The target is 4-carboxymuconolactone decarboxylase from Pseudomonadota, or possibly one domain of it. Its binding site is a patch of helices and adjoining loops, rich in charged and polar residues. The binder is an antibody Fv with a heavy chain (HC) and a light chain (LC), each numbered sequentially rather than by an antibody scheme.

Target: MVNNPGHQAFGDFAPAAADFTDRVLFGEVWERPQLNSRDRSLITITNLVSQYRINELGFHIKKGIENGLSKEEIIEVITHLAFYAGWPAAMSALNIAKNVFKDLDI

Starting binder: VH: QVQLRESGPGLVKPSQTLSLTCTVSGDSISKGIHHWNWIRQRPGRGLEWIGYIFGKSTTNYNPSLRSRIAISLETAKNQLSLRLSSVSAADTAIYYCARLDQIKSKKYHGLAFEFWGQGTLVTVSS VL: DIQMTQSPSSLSASVGDRVTITCRASHNNYNEVNWYQQKPGKAPKLLIYAANNLLSGVPSRFSGSGSRTDFTLTISSLQPEDFAAYYCQQKGSIQITFGQGTRLEIK

Modelled complex:
Amino acid sequence: MVNNPGHQAFGDFAPAAADFTDRVLFGEVWERPQLNSRDRSLITITNLVSQYRINELGFHIKKGIENGLSKEEIIEVITHLAFYAGWPAAMSALNIAKNVFKDLDI
Amino acid sequence: QVQLRESGPGLVKPSQTLSLTCTVSGDSISKGIHHWNWIRQRPGRGLEWIGYIFGKSTTNYNPSLRSRIAISLETAKNQLSLRLSSVSAADTAIYYCARLDQIKSKKYHGLAFEFWGQGTLVTVSS
Amino acid sequence: DIQMTQSPSSLSASVGDRVTITCRASHNNYNEVNWYQQKPGKAPKLLIYAANNLLSGVPSRFSGSGSRTDFTLTISSLQPEDFAAYYCQQKGSIQITFGQGTRLEIK
């Protein structure tokens, strides 16, 4: 089974959006050399926490771990953001991170 | 101590599907922090990455082989599997399973292959 | 497409020599290069991670250096057990790539 998150989520429903997600976003943007994948994950998680994008956050926390972020680093990022993005956003993000870690058995 | 051991048929006929199993001992494959990989080495050639599975279900494959690869976990048996379809003589190689781990230092978290199986030779021949 | 170009492809040297193997990445990888040793009939063994971090238990004669696209493995004084193949490796977001390998042989 090939990792195609766009197609898994919306392949039959929105085939063009699924193709752009898998081919352009993850296949091209995330492979550009100006930032490594670890830093791209940090930036993405930060933005999703700060904008209350809880539906996408779990996927990107898991992807951050795949890209080399530790559990401790993710908790520290969210803790730091409580002072810049606000406590309710940080608390929501901690709950999502807790569930992701539980699902990964870590 | 974590140990990995590959098993499977030593001989596969052209056009068939190559199926390999990696049995993990000394740790649980259900831990989602690891990337479970297959890597092969064709005769006289260097190491070639095949693909990995991460977080029990996220797979990424070498683009040159992507259409022919399926990697999965059987968590109840603590096993990693590889299926490679439509094989030819070019798929003759030693196949390794390996775990990509986060290795921590004071300043860096790195991902590296610390644990490898001993390898299993698969020959594709009529 | 991420590529690793390793040089030389083979090298002959004597015990006691200083040896340098280089690896060039097609992309800036922020020092995310690993080095492995492989002896005949054996699986590869990790020596150095994140460009210059020596794995515990690896002899101090091995060292790594470099940044961005250019990376070097150095063996300061070759020992008989160091004659092997050496590989660099990196990971992008999706792909993992090995260098072509360097065979280090006894002169």
């Amino acid at each position: 089974m090939v990792n195609n998150p766009g197609h898994q989520a919306f392949g039959d429903f929105a085939p063009a959006a699924a193709d752009f997600t898998d081919r352009v976003l993850f296949g091209e943007v995330w492979e550009r050399p100006q930032l490594n994948s670890r830093d791209r994950s940090l930036i993405t998680i930060t933005n999703l926490v700060s904008q209350y994008r809880i539906n996408e956050l779990g996927f990107h926390i898991k992807k951050g771990i795949e890209n080399g972020l530790s559990k401790e680093e993710i908790i520290e990022v969210i803790t730091h953001l409580a002072f810049y993005a606000g406590w309710p956003a940080a608390m929501s993000a901690l709950n999502i991170a807790k569930n992701v870690f539980k699902d990964l058995d870590i | 101590q974590v140990q990995l051991r590959e098993s499977g048929p030593g001989l596969v006929k052209p056009s068939q599907t190559l199926s390999l199993t990696c049995t993990v001992s000394g740790d649980s494959i259900s831990k989602g922090i690891h990337h479970w990989n297959w890597i092969r080495q064709r005769p006289g050639r260097g190491l070639e990455w095949i693909g990995y599975i991460f977080g029990k279900s996220t797979t990424n494959y070498n683009p040159s082989l992507r259409s022919r690869i399926a990697i999965s976990l059987e968590t109840a048996k603590n096993q990693l599997s590889l299926r490679l379809s439509s094989v030819s003589a070019a798929d003759t190689a030693i196949y390794y399973c390996a775990r990509l781990d986060q290795i921590k230092s004071k300043k860096y978290h790195g991902l590296a292959f610390e644990f490898w199986g001993q390898g299993t030779l698969v020959t594709v021949s009529s | 497409d991420i590529q690793m170009t390793q040089s030389p492809s083979s090298l002959s040297a004597s015990v006691g020599d200083r040896v340098t193997i280089t690896c060039r990445a097609s992309h800036n990888n922020y020092n995310e290069v690993n080095w492995y040793q492989q002896k005949p009939g054996k699986a590869p063994k990790l020596l150095i991670y994140a460009a210059n971090n020596l794995l515990s238990g690896v002899p101090s004669r091995f060292s790594g250096s470099g940044s961005r696209t250019d990376f070097t493995l150095t063996i300061s004084s070759l020992q008989p057990e160091d004659f092997a193949a050496y590989y660099c490796q990196q990971k992008g977001s999706i792909q993992i790539t090995f260098g072509q390998g360097t065979r280090l042989e006894i002169k």

Initially, HC faces the target's K62 to E73 stretch and both its termini, while LC faces W30 to N36. All structures and outcomes here are computed, not measured. Each round edits the baseline, the best design so far. Binder residues carry HC or LC, and residues without a chain label are the target's.

Round 1 is HC G110->R, in CDR-H3. Basically, it leaves predicted binding about where it was. The glycine has no stable contact, and the arginine brings its positive charge near the target's R38, which is also positive. Elsewhere, HC Y108 meets R38 and LC N29 meets P33, while HC H109 leaves E73. These shifts may offset any repulsion.

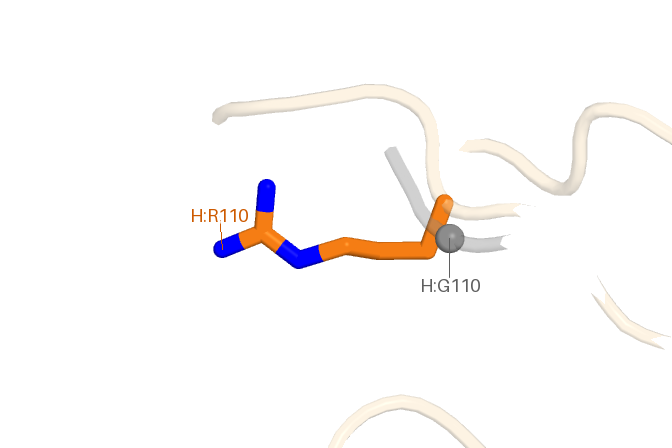
HC G110->R, with no target residue near enough to draw; close-ups show old side chains in gray, new ones in orange and target residues in blue. Here and below, any dashes link polar atoms that lie close in one sampled model; the discussion ignores those that don't recur across predictions.

Round 2 is HC Y61->F, in CDR-H2. With it, the binder is expected to bind about as tightly. The tyrosine rests against M1, whereas phenylalanine, lacking the hydroxyl, keeps no lasting contact. This touch on the target's N-terminus seems to be worth little.

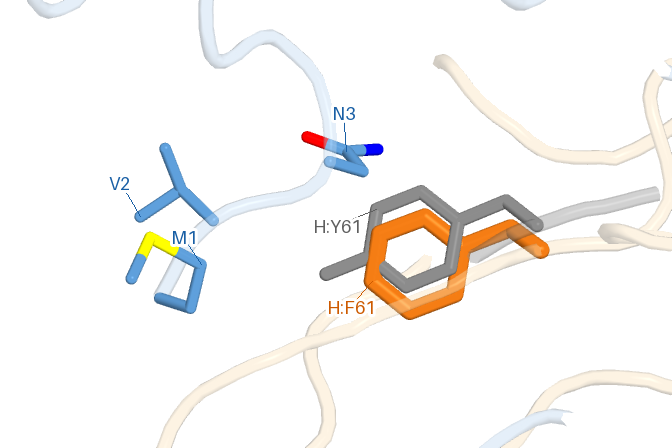
HC Y61->F beside target M1, V2 and N3.

Round 3 is HC I33->V + HC S57->D + LC Y30->H. The resulting complex is likely no different in strength from the baseline's. In CDR-H1, the smaller valine keeps the isoleucine's hydrophobic contact with I106. In CDR-H2, aspartate turns the serine's faint contact with K62 into a salt bridge. In CDR-L1, histidine still lies against L35 and N36, but hydrogen-bonds to the backbone of P33 instead of Q34. HC Y52 loses its packing against E66, so gains and losses may cancel.

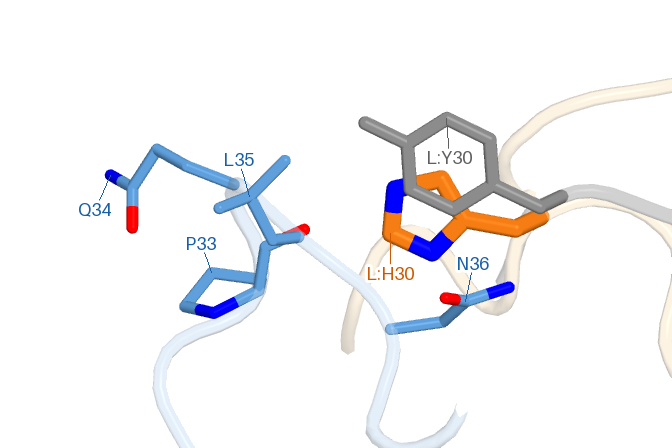
LC Y30->H beside target P33, Q34, L35 and N36.

Round 4 is HC K56->G, in CDR-H2. Against the target, this variant is predicted to perform on par with the baseline. The lysine's hydrogen bond to the D103 backbone disappears, as does the one from HC T58 to K62. Neither appears essential, perhaps because water can satisfy exposed polar groups about as well.

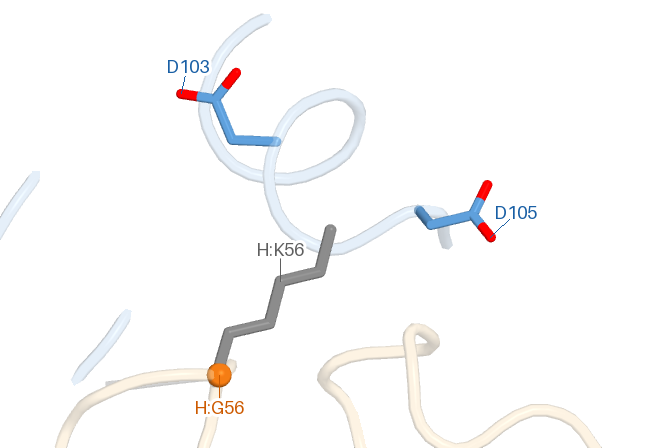
HC K56->G beside target D103 and D105.

Round 5 is HC G55->A + HC K56->R + HC Y108->G. Grafting these onto the baseline leaves its modelled grip essentially unchanged. Alanine trades the glycine's backbone hydrogen bond to K62 for packing against it. Arginine keeps the bond to the D103 backbone and adds a salt bridge with that residue. HC position 108 has no stable contact either way, and LC E32 loses its bond to N36. Taken with round 4, this suggests that charge at HC position 56 matters little.

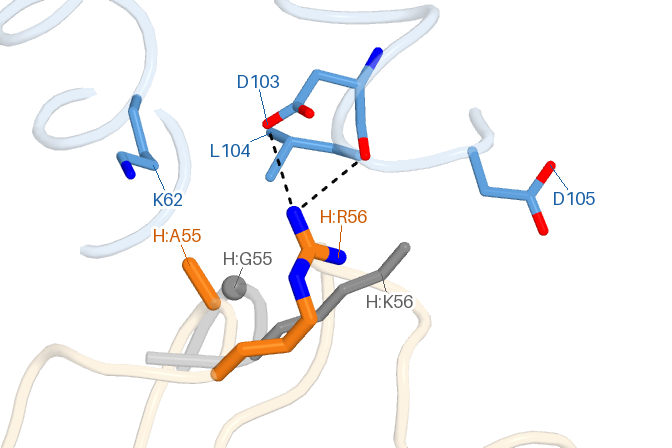
HC K56->R + HC G55->A beside target K62, D103, L104 and D105.

Round 6 is HC Y61->V. Basically, it moves predicted binding neither up nor down. The small, branched valine touches M1 as the tyrosine does, so an aromatic ring seems unnecessary here.

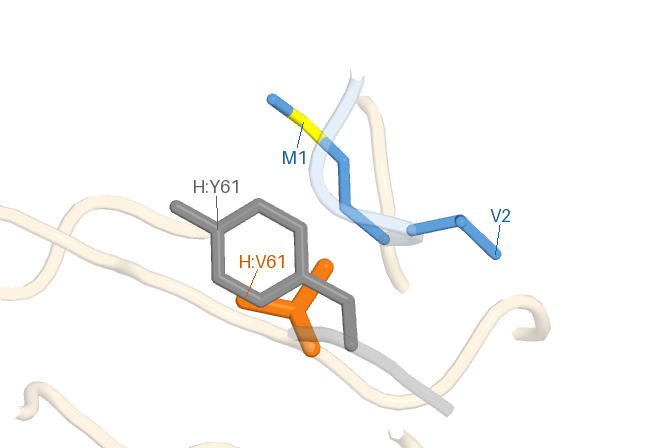
HC Y61->V beside target M1 and V2.

Round 7 is LC Y30->D. With it, the binder is expected to hold on about as tightly. The tyrosine lies along Q34, L35 and N36 and bonds to the Q34 backbone, while the short aspartate only grazes N36. LC S93 gains a backbone hydrogen bond to E31. That may compensate, or the ring may contribute less than its broad footprint suggests.

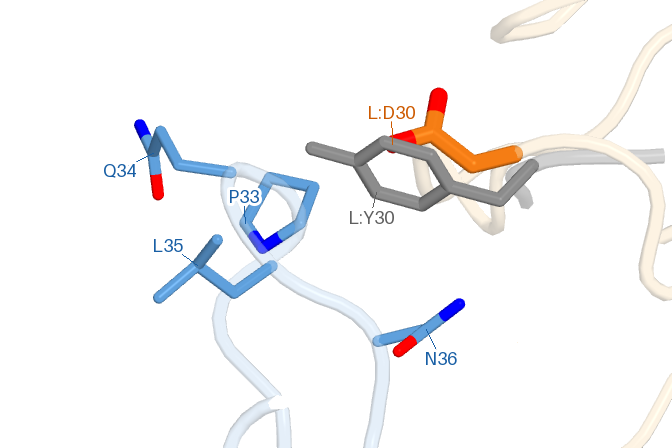
LC Y30->D beside target P33, Q34, L35 and N36.

Round 8 is HC G32->D + HC T58->I + HC Y61->H. The complex is likely far looser than with the baseline. The variant cannot be placed reliably on the target, so only the old contacts offer clues. HC G32, in CDR-H1, bonds backbone to backbone with L104, a close approach that a side chain could disturb. Isoleucine cannot make the threonine's bond to K62, although round 4 loses that bond harmlessly, and HC position 61, beside M1, has so far been tolerant. The glycine edit is thus the leading suspect, without being isolated.

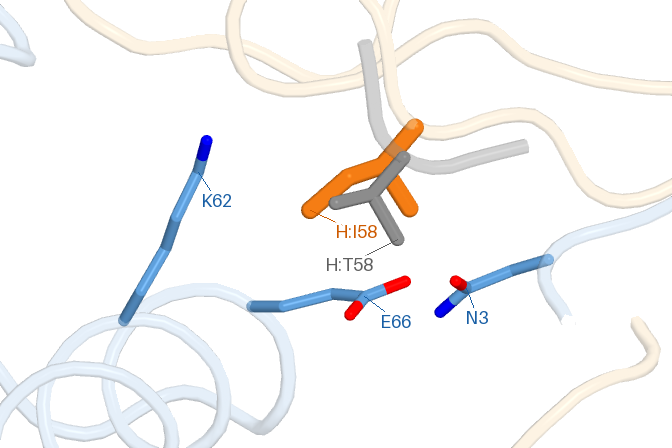
HC T58->I beside target N3, K62 and E66.

Round 9 is HC S57->D + HC Y108->G + HC G110->R. This variant is predicted to outperform the baseline against the target. The aspartate again forms a salt bridge with K62, which the serine only brushes, while HC T58 loses its bond there. The new glycine comes lightly against R38 and E73, and the arginine again sits near the like-charged R38. Between them, HC H109 swaps its packing against E73 for backbone hydrogen bonds to R38 and E73.

Each edit has already appeared in a neutral round, so the benefit seems to depend on the combination. Possibly moving the glycine from HC position 110 to 108 lets CDR-H3 present its backbone better. All three edits enter the baseline.

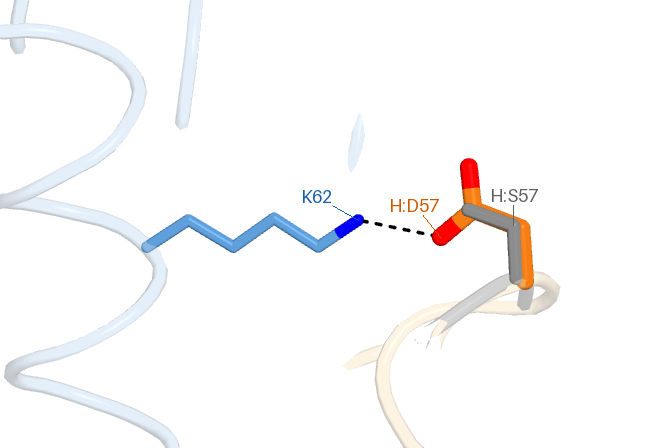
HC S57->D beside target K62.

Round 10 is HC G55->F + HC Y61->R + LC I94->W. Grafting these onto the baseline loosens its predicted grip. Phenylalanine presses against K62 and L104, which the glycine now only skims. Arginine gives up the tyrosine's packing against M1 and V2, retaining just a slight touch on V2. In CDR-L3, the isoleucine is now only marginally in contact with E31. Tryptophan there reaches V2, N3, F26, E31 and K63, hydrogen-bonding to E31 and the F26 backbone.

Meanwhile, HC Y52 loses its packing against E66. Round 3 tolerates that loss, so it is an incomplete explanation. The large rings may crowd the interface, but no single edit can be blamed.

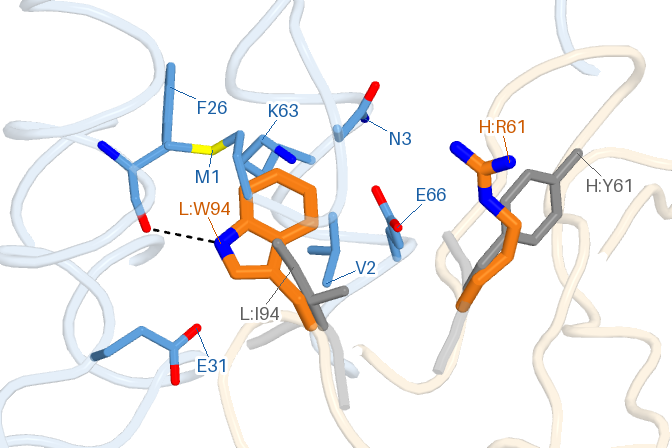
LC I94->W + HC Y61->R beside target M1, V2, N3, F26, E31, K63 and E66.

Round 11 is LC N52->S, in CDR-L2. Basically, predicted binding stays level. Neither small polar residue engages the target consistently, which probably explains the indifference.

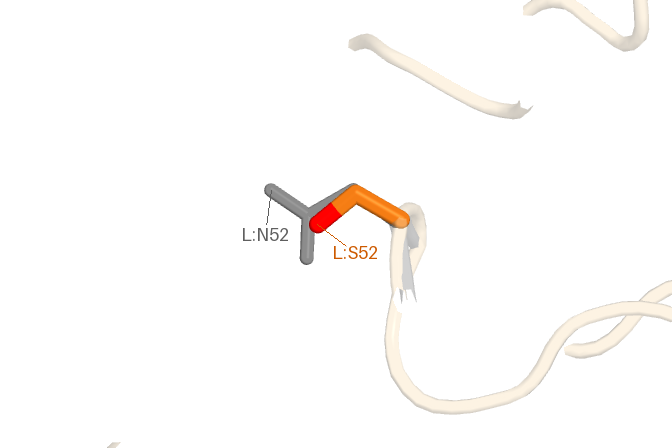
LC N52->S, with no target residue near enough to draw.

Round 12 is HC H35->L + HC G55->N + LC I94->S. With these, the binder is expected to bind more tightly. In CDR-H1, leucine gives up the histidine's bond to the E66 backbone but still lies against that residue. Asparagine settles against L104, firming up the glycine's slight contact. The serine hydroxyl can donate a hydrogen bond to a carboxylate, as isoleucine's side chain cannot, and it bonds to E31. HC Q102 also gains contact with G68.

The gain comes despite the loss of the salt bridge between HC D57 and K62. Compact residues may fit HC position 55 and LC position 94 better than the rings of round 10, though the credit belongs to the group. All three edits are carried forward.

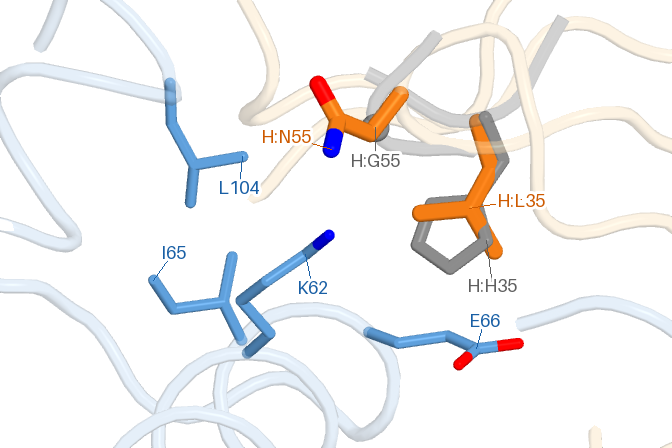
HC H35->L + HC G55->N beside target K62, I65, E66 and L104.

Round 13 is LC G92->T, in CDR-L3. The complex is likely about as tight as with the baseline. The glycine just brushes S37, whereas threonine hydrogen-bonds to E31. HC L111 also meets N67, LC N31 meets N36 and LC S93 meets W30. The contacts do not explain why these additions bring no clear gain.

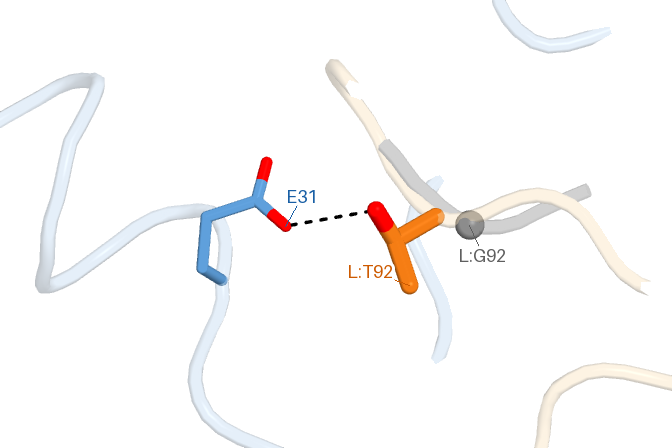
LC G92->T beside target E31.

Round 14 is HC F54->Y, in CDR-H2. Against the target, the variant is predicted to do better than the baseline. Tyrosine keeps the ring against I65 and E66 and adds a hydrogen bond to the K62 backbone. LC S93 also gains bonds to E31 and the W30 backbone. As a lone edit, the added hydroxyl earns the credit, plausibly by satisfying a backbone group without sacrificing packing. It joins the baseline.

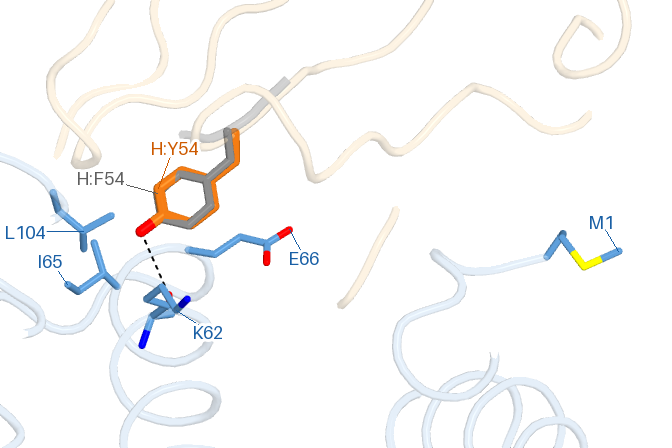
HC F54->Y beside target M1, K62, I65, E66 and L104.

Round 15 is HC G32->I + HC Y52->L + LC N29->P. Grafting these onto the baseline greatly weakens its predicted grip. No dependable bound arrangement emerges, so the new contacts are unknown. Isoleucine adds bulk where the glycine meets the L104 backbone. Leucine in CDR-H2 cannot reproduce the tyrosine's hydrogen bond to E66. Proline constrains CDR-L1 where the asparagine touches P33. Any could be responsible, but both severe setbacks replace HC G32.

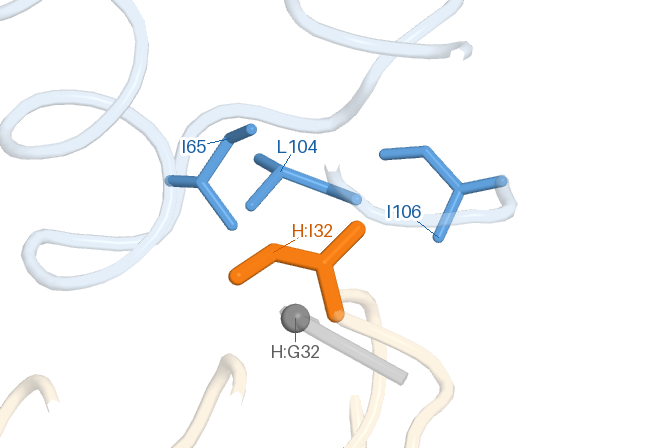
HC G32->I beside target I65, L104 and I106.

The best design comes from round 14 and is predicted to bind far better than the start, with a confidently modelled interface. It carries HC H35->L + HC F54->Y + HC G55->N + HC S57->D + HC Y108->G + HC G110->R + LC I94->S.

Final binder: VH: QVQLRESGPGLVKPSQTLSLTCTVSGDSISKGIHLWNWIRQRPGRGLEWIGYIYNKDTTNYNPSLRSRIAISLETAKNQLSLRLSSVSAADTAIYYCARLDQIKSKKGHRLAFEFWGQGTLVTVSS VL: DIQMTQSPSSLSASVGDRVTITCRASHNNYNEVNWYQQKPGKAPKLLIYAANNLLSGVPSRFSGSGSRTDFTLTISSLQPEDFAAYYCQQKGSSQITFGQGTRLEIK

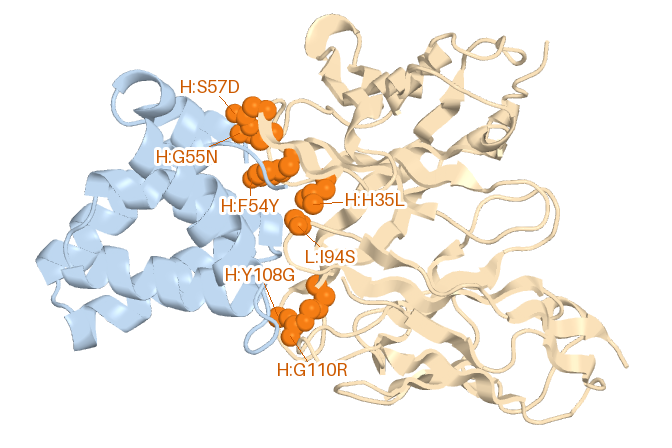
The whole final complex, with the target in pale blue, the binder in pale orange and side chains that differ from the start as orange spheres.

For this target, the predictions favor a binder that surrounds E66 with packing and hydrogen bonds, here from HC L35, Y52, Y54 and N60. The best-isolated preference is for tyrosine over phenylalanine at HC position 54, where it also reaches the K62 backbone. At the target's C-terminus, they favor glycine at HC position 32 and a modest side chain at HC 55 against L104, with an aliphatic residue at HC 33 against I106. In CDR-H3, the polar HC Q102 bonds to the I65 and L69 backbones, and the HC G108 and R110 pair accompanies backbone bonds from HC H109 to R38 and E73. Small hydroxyl residues at LC 93 and 94 suit E31.

HC positions 56 and 61 and LC positions 30 and 52 look permissive, and extra salt bridges or contacts do not reliably improve predicted binding. On evidence from combined edits only, the predictions disfavor replacing HC G32 or putting large rings at both HC 55 and LC 94, and they call for caution in removing the HC Y52 bond to E66.